# Substitutions in an antibody Fv against a putative zinc protease

The target was a putative ATP-dependent zinc protease domain-containing protein, possibly a single domain of it.

Target sequence: MNKKEIVGLVEKIKIIGQKEIETYALFDSGARSTSVDTRLAAKARLGPIIKTTRIKNPSLKSETRRPVVKAKIQILNRTFDTEVNIQDRSHMSFPVIVGRNILRGNFIIDPYKNHKLYKKMKK

Starting Fv: VH: QVQLVQSGAEVKKPGASVKVSCKASGYTFTDYIMHWVRQAPGQGLEWMGWIIPKNGDTNYAQKFQGRVTMTRDTSISTAYMELSRLRSDDTAVYYCARTPIEGKYFNLNALDYWGQGTLVTVSS VL: DIQMTQSPSSLSASVGDRVTITCRASQSIEDILNWYQQKPGKAPKLLIYAADKLQSGVPSRFSGSGSGTDFTLTISSLQPEDFATYYCQQSLLLPFTFGQGTKVEIK

Backbone model:
């Protein structure tokens, strides 16, 4: 491994459970972990639930917990065996957030790559 | 044959706590998520939360966050639900019920076997 | 939270009748809907999971259909032992939520 691959803020990815689903992900260096929308996880038939994870919300003082499942995520030509937390993202711009658990050692984010698509999906 | 046997009925005063047990048999206890569901007299069903017996991880409905504690003892295949600071509107039948972990995708959280229920009455 | 609304709240029917119970979710739940039967003084019993899949040991006169927000439980020929309250439940989004129930009474 001599160099990291370049991704934009958004890329098309595959979520691989019992079914393969193509979707778009936001590549977010501010996120520690990777999150998948609940309905998307259902379509890909991810599972089983292996644990829950605590999510700290700076805007709220209460504890939030999300289910965690194993998943395979294909980004460009690489497949990552990883854990993802499940979150209802139906009211958010991006159904998948790829966090630092995947980014570190693997990708460099170029904010100009796919800039038009990012702006379109943002609003 | 799968069985979930719950502890007996309880009568409590407001402000007290109750701990209901649910002993599992006839299956591998750590292969199934244990849920707790309650039903007030003459009312429908209300999901309270779950525990993953393999590691003890929990997820509670927000309504009960801070008052409910779910635990388990894998050596005797028993799950527990403790509800504190009881009020009269906590009077209900409390059920344990299971969902398979292995071989299922996470969205099939159907409750395939239920305990017989434990009546908890809270009266002043 | 996803609200689950059942119709009707109660019904009376004769043995042999076809009975239909509906359930509506306040937002899409895909096919992640379960049906339960509860007789007086007893725990609920799973009938249907994933909208249309029959639980083992459940008679074939029970069937489910639907996806998205609108779901149906059908009993093709009502039997005396089907006299119970029926609940739908979504198990897609936490907290899991149940319909208010439909009581089926025999005339």
């Amino acid at each position: 491994m001599n160099k990291k691959e370049i991704v934009g803020l958004v890329e098309k990815i595959k979520i691989i459970g019992q079914k393969e689903i193509e979707t778009y992900a936001l590549f977010d260096s501010g996120a520690r972990s990777t999150s998948v929308d609940t309905r998307l996880a259902a379509k890909a038939r991810l599972g089983p639930i292996i644990k829950t994870t605590r999510i700290k919300n700076p805007s709220l003082k209460s504890e939030t917990r999300r289910p965690v499942v194993k998943a395979k995520i294909q980004i460009l030509n690489r497949t990552f065996d990883t854990e993802v937390n499940i979150q209802d993202r139906s009211h958010m711009s991006f159904p998948v957030i790829v966090g630092r658990n995947i980014l570190r050692g693997n990708f460099i984010i170029d904010p100009y790559k796919n800039h038009k698509l990012y702006k379109k999906m943002k609003k | 044959q799968v069985q979930l046997v719950q502890s007996g009925a309880e009568v409590k005063k407001p402000g007290a706590s109750v701990k209901v047990s649910c002993k599992a048999s006839g299956y591998t206890f750590t292969d199934y998520i244990m849920h707790w569901v309650r039903q007030a007299p003459g009312q429908g069903l209300e999901w309270m939360g779950w525990i993953i017996p393999k590691n003890g991880d929990t997820n509670y409905a927000q309504k009960f966050q801070g008052r409910v504690t779910m635990t388990r003892d894998t050596s005797i295949s028993t799950a527990y639900m403790e509800l504190s600071r009881l009020r009269s509107d906590d009077t209900a039948v409390y059920y344990c019920a299971r969902t398979p972990i292995e071989g299922k995708y996470f969205n099939l959280n159907a409750l395939d076997y239920w305990g017989q229920g434990t009546l908890v009455t809270v009266s002043s | 939270d996803i609200q689950m609304t059942q119709s009707p709240s109660s019904l009376s029917a004769s043995v042999g009748d076809r009975v239909t119970i509906t359930c509506r979710a306040s937002q899409s739940i895909e096919d992640i809907l379960n049906w339960y039967q509860q007789k007086p003084g007893k725990a609920p019993k799973l009938l249907i999971y994933a909208a249309d899949k029959l639980q083992s040991g459940v008679p074939s006169r029970f069937s489910g259909s639907g996806s998205g927000t609108d779901f149906t439980l059908t009993i093709s020929s009502l039997q005396p032992e089907d006299f119970a309250t029926y609940y739908c439940q979504q198990s897609l989004l936490l907290p899991f939520t149940f319909g208010q129930g439909t009581k089926v009474e025999i005339k």

Binder residues carry H: for the heavy chain or L: for the light chain, target residues have no prefix, and numbering is sequential along each chain. All structures and outcomes here were predicted by a model, and none was tested experimentally.

The site comprised a helical stretch from T38 to K43, a loop from R45 to I49, and strands bearing I50 to T52 and R65 to P67. In the starting design, CDR-H2 lay along the strands and hydrogen-bonded to their backbone. CDR-H3 met the loop and placed H:F106 among T38, A41, I49, V69 and I86. The light chain covered the helix and reached P67 and D88.

Each candidate was compared with the parent sequence, the best design up to that point.

## 1. H:D57G/H:I101L

H:D57G/H:I101L was predicted to diminish binding sharply. H:D57 had rested against K51 and hydrogen-bonded to the T52 backbone, while H:I101 had touched P48. The candidate could not be placed reliably, so its contacts were unknown. Glycine removes the side chain and loosens the backbone, which may have unsettled CDR-H2, though the leucine could also have contributed. The starting design remained the parent sequence.

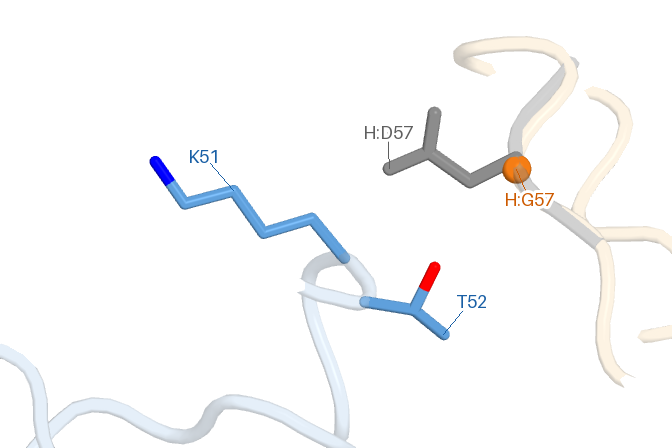
H:D57G laid onto the earlier pose near K51 and T52, with the old side chain gray, the new residue orange and target residues blue. Each close-up shows one of several predicted models, with close polar atoms joined by dashes; the text goes by what most predictions agree on, which may be fewer bonds.

## 2. L:L92F/L:L93P

L:L92F/L:L93P gave a large predicted loss and was dropped. Both CDR-L3 leucines had leaned on T38, with L:L92 also meeting R39 and L:L93 meeting D88. No dependable complex emerged afterward. An aromatic ring may have crowded the helix, or proline may have bent the binder loop away from it.

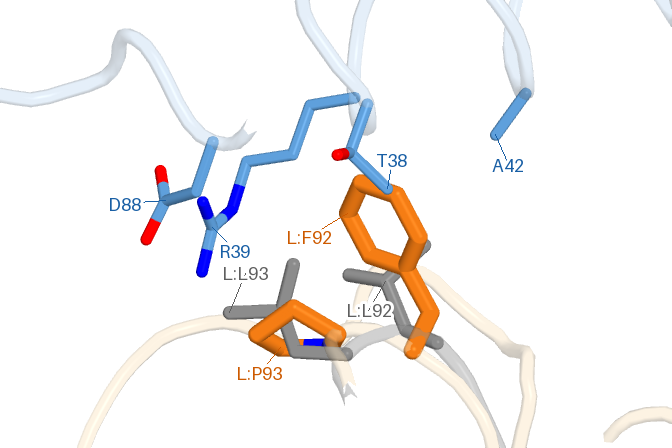
L:L92F/L:L93P laid onto the earlier pose, with T38, R39, A42 and D88.

## 3. H:P100S

H:P100S was expected to help. Neither proline nor serine held a lasting contact with the target, but the rest of CDR-H3 adjusted. H:Y105 came against Q18 and hydrogen-bonded to it, H:F106 reached A42, and H:I101 let go of P48. Removing the proline ring plausibly freed the loop to settle differently, an example of a residue shaping an interface from outside it. The candidate became the parent sequence.

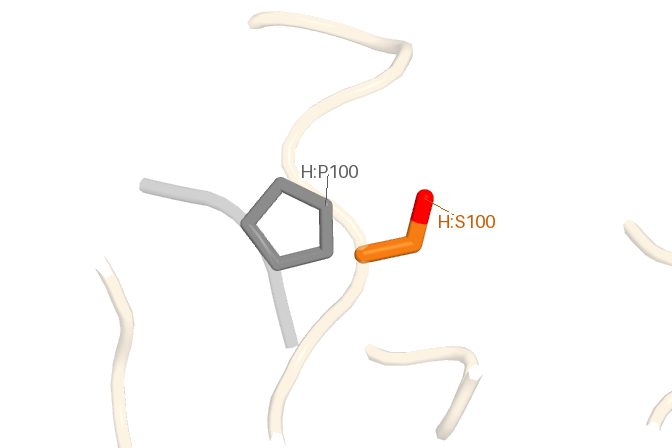
H:P100S, with no target residue near enough to be drawn.

## 4. H:D57R/H:F106L

With H:D57R/H:F106L, the Fv was far less likely to bind, by the model. H:D57 had touched T52 and bonded to its backbone. H:F106 had nestled among T38, A41, A42, I49 and I86, sharing a main-chain hydrogen bond with L46. The new arrangement was too uncertain to read. Arginine put a positive charge near K51 and R65, so repulsion was a possible cause, but its effect could not be separated from that of the smaller leucine. Neither substitution was kept.

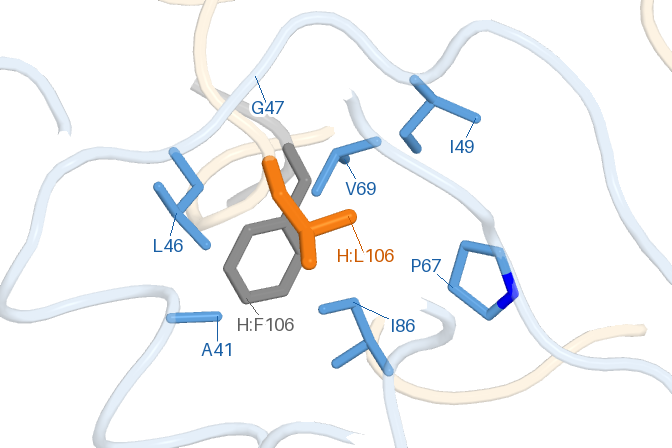
H:F106L among A41, L46, I49, P67, V69 and I86.

## 5. L:L92V/L:L93T

L:L92V/L:L93T was expected to hurt badly, and the parent sequence stood. The leucines had covered T38, R39 and D88, whereas the candidate found no convincing position on the target. Valine and threonine are shorter and branch close to the backbone, and threonine is polar, so the pair may have lacked the nonpolar reach for this surface.

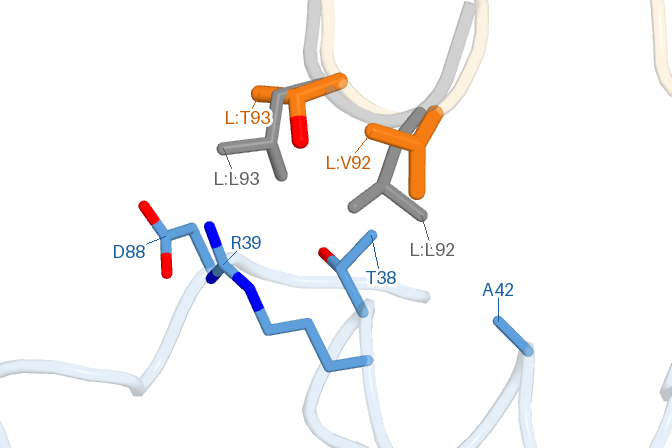
L:L92V/L:L93T laid onto the earlier pose beside T38, R39, A42 and D88.

## 6. H:N109Q/L:E30D

A predicted gain followed H:N109Q/L:E30D. Glutamine at H:109 only grazed I49, as asparagine had. In CDR-L1, L:E30 had lain against K43, while the shorter aspartate just brushed R39 and K43, keeping a negative charge near these basic residues. Elsewhere, H:F106 picked up P67. These small shifts did not clearly explain the gain or assign it to either substitution. Both joined H:P100S in the parent sequence.

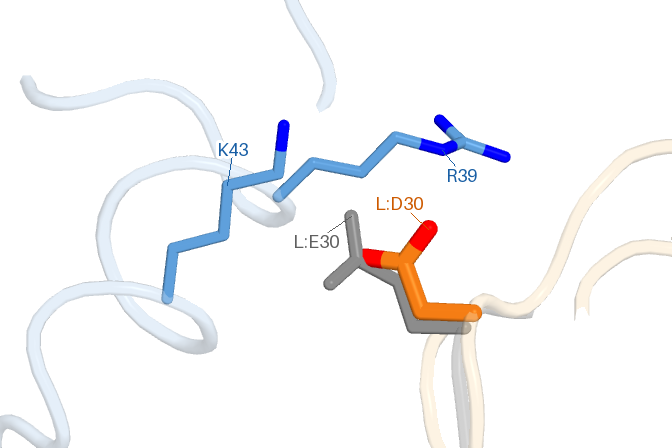
L:E30D beside R39 and K43.

## 7. H:K104F

H:K104F left predicted binding essentially unchanged. The CDR-H3 lysine had skimmed G47 and P48, whereas phenylalanine settled against I49 and formed a main-chain hydrogen bond with it. H:Y105 gained contact with P48 but lost its hydrogen bond to Q18. The loop appeared to have traded one set of interactions for another of similar worth, and the substitution was not adopted.

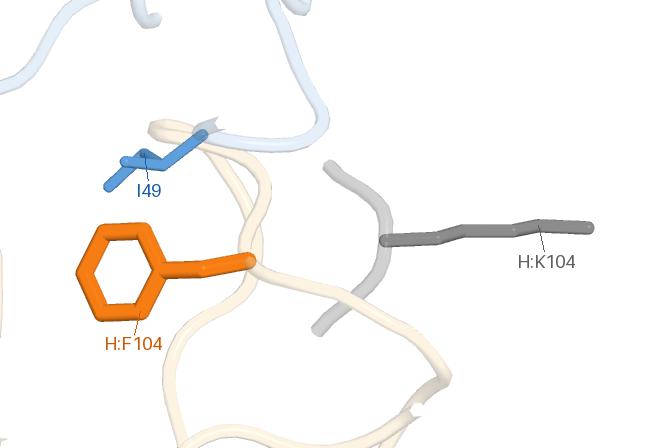
H:K104F beside I49, with the old binder laid onto the new pose.

## 8. H:I52P/H:T58S

The model predicted a steep loss for H:I52P/H:T58S, which was set aside. H:I52 had pressed against K51, and the H:T58 backbone had hydrogen-bonded to T52. No trustworthy placement remained. Serine can in principle keep a backbone bond, so distortion of CDR-H2 by proline seemed the likelier cause, although proline was not tested alone.

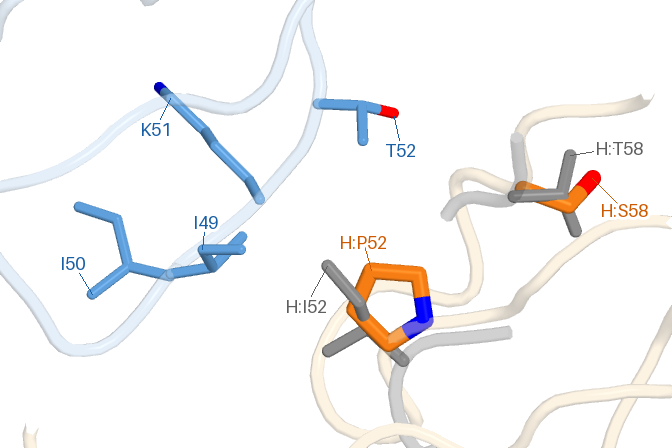
H:I52P/H:T58S alongside I49, I50, K51 and T52.

## 9. H:D57L/L:L93P

H:D57L/L:L93P made binding much less likely, by the model, and was discarded. The aspartate had engaged K51 and T52, and L:L93 had met T38 and D88. The candidate's own contacts could not be assigned. A leucine side chain cannot replace the aspartate's hydrogen bond to the T52 backbone, and proline may have deformed CDR-L3. Both positions had figured in earlier large losses, so either could have been responsible.

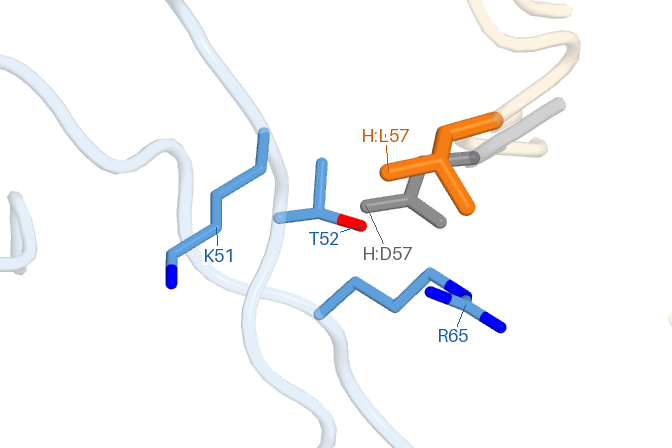
H:D57L near K51, T52 and R65.

## 10. L:I32Y/L:L92M

L:I32Y/L:L92M was predicted to diminish binding. Tyrosine lay against A42 and hydrogen-bonded to its backbone, where isoleucine had hardly reached it. Methionine kept the leucine's contact with R39 but exchanged T38 for A42. Meanwhile H:D57 no longer rested on T52, and H:F106 lost P67. Extra bulk against the helix may have shifted the heavy chain, costing more than the new bond supplied. The parent sequence was retained.

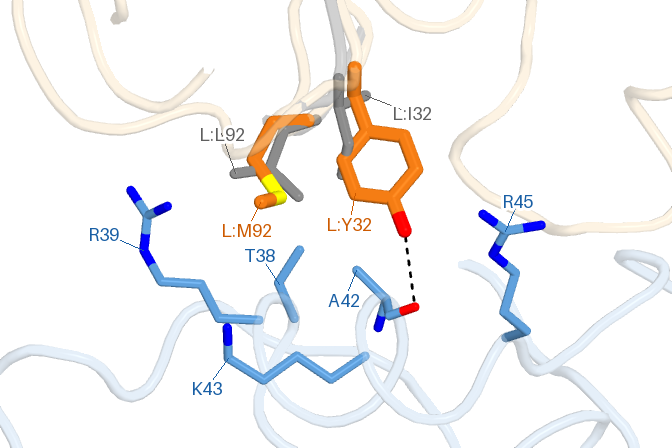
L:I32Y/L:L92M with T38, R39, A42, K43 and R45.

## 11. H:Y105T

H:Y105T came out about neutral in the prediction and was not carried forward. Threonine still met R45 but gave up the tyrosine's contact and hydrogen bond with Q18, and H:F106 lost P67. This suggested that neither the aromatic ring nor the Q18 bond was essential.

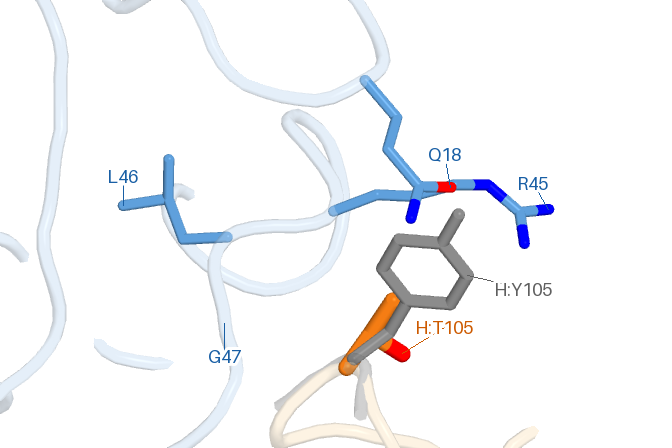
H:Y105T with Q18, R45, L46 and G47.

## 12. H:D57T/L:L94M

H:D57T/L:L94M brought a large predicted loss and was rejected. Methionine sat against P67 as leucine had. Threonine, however, only skimmed K51, T52 and R65 and lacked the aspartate's bond to the T52 backbone. The neighboring hydrogen bonds from H:T58 to T52 and H:N59 to R65 also vanished, and H:W50 moved from P67 to T52. The pattern suggested that CDR-H2 had slipped along the strands, though a push from the methionine could not be excluded.

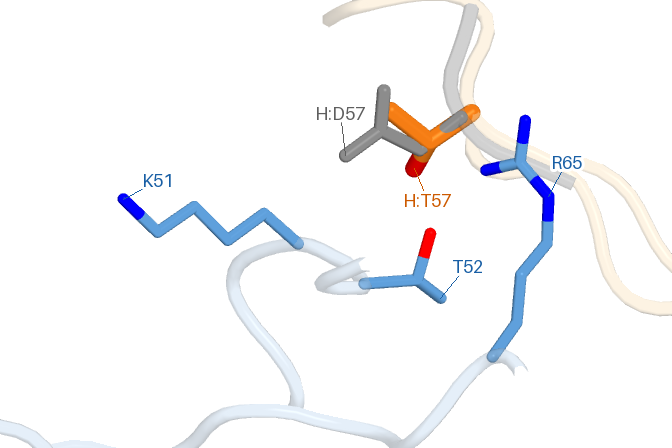
H:D57T beside K51, T52 and R65.

## 13. H:I52V/H:T58L

H:I52V/H:T58L was expected to hurt, so the parent sequence stayed. Leucine at H:58 preserved the backbone hydrogen bond to T52. Valine at H:52 lost the isoleucine's contact with K51 and only brushed I50. The longer isoleucine may have been needed to reach the lysine's aliphatic stem, although replacing the threonine could have carried its own cost.

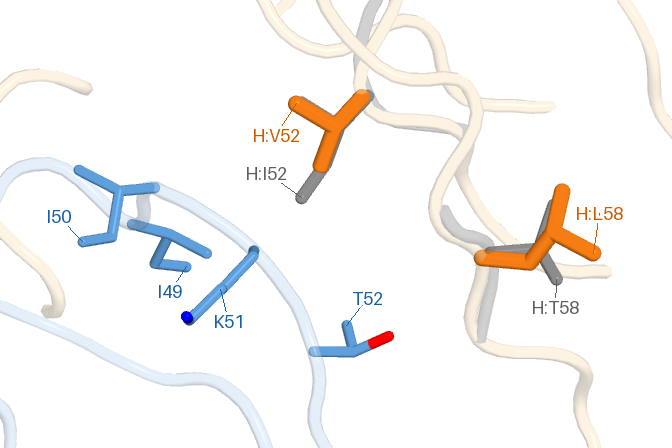
H:I52V/H:T58L next to I49, I50, K51 and T52.

## 14. H:N59L/H:F106M

H:N59L/H:F106M was predicted to boost binding. Leucine gave up the asparagine's hydrogen bond to the R65 backbone and instead fitted against T52, R65, R66 and P67. Methionine kept I86 and the main-chain bond with L46 and met A41, but lost the phenylalanine's contacts with T38, I49 and P67. Proline rings and arginine stems offer nonpolar surface, which may have suited leucine, while flexible methionine could adapt to the hydrophobic patch. Neither substitution was isolated, and both were kept.

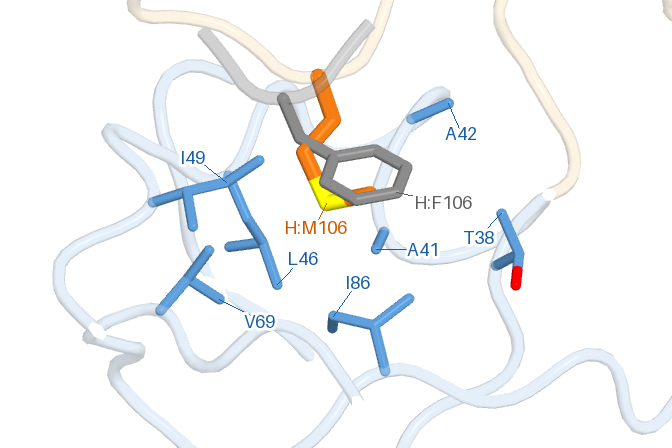
H:F106M among T38, A41, A42, L46, I49, V69 and I86.

## The resulting design

The best design carried H:P100S/H:N109Q/L:E30D/H:N59L/H:F106M. By the model, it was far more likely to bind than the starting Fv. Its interface was predicted with confidence and also included a hydrogen bond from framework residue H:Q65 to E63.

Final Fv: VH: QVQLVQSGAEVKKPGASVKVSCKASGYTFTDYIMHWVRQAPGQGLEWMGWIIPKNGDTLYAQKFQGRVTMTRDTSISTAYMELSRLRSDDTAVYYCARTSIEGKYMNLQALDYWGQGTLVTVSS VL: DIQMTQSPSSLSASVGDRVTITCRASQSIDDILNWYQQKPGKAPKLLIYAADKLQSGVPSRFSGSGSGTDFTLTISSLQPEDFATYYCQQSLLLPFTFGQGTKVEIK

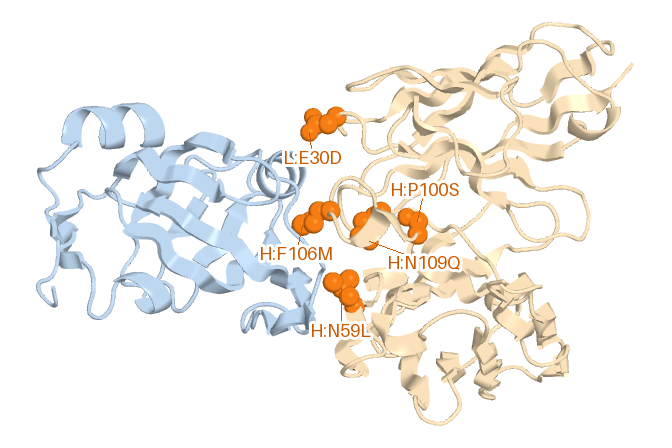
The whole final complex, with the target pale blue, the binder pale orange and side chains that differ from the start as orange spheres.

## What the predictions favored

Along the target strands, the predictions favored a CDR-H2 with isoleucine at H:52 against K51, aspartate at H:57 bonded to the T52 backbone, and the H:58 backbone bonded to T52. Nonpolar residues flanked these bonds, with H:I33 and H:W50 on I49 and leucine at H:59 against R65 to P67.

In CDR-H3, they favored a hydrophobic residue at H:106, methionine in the best design, reaching I86 while its main chain bonded to L46. Serine was preferred to proline at H:100, the only gain traced to a single substitution. H:104 and H:105 each tolerated a quite different side chain. At the helix, the preferred design had leucines at L:92 and L:93 over T38 and an acidic residue at L:30 near R39 and K43.

The changes to avoid were replacing H:D57, altering L:L92 or L:L93, shortening H:I52, and putting proline at H:52 or L:93. Each warning came from paired substitutions and so remained an inference. An added hydrogen bond did not ensure a predicted gain, and was best judged alongside what the rest of the interface lost.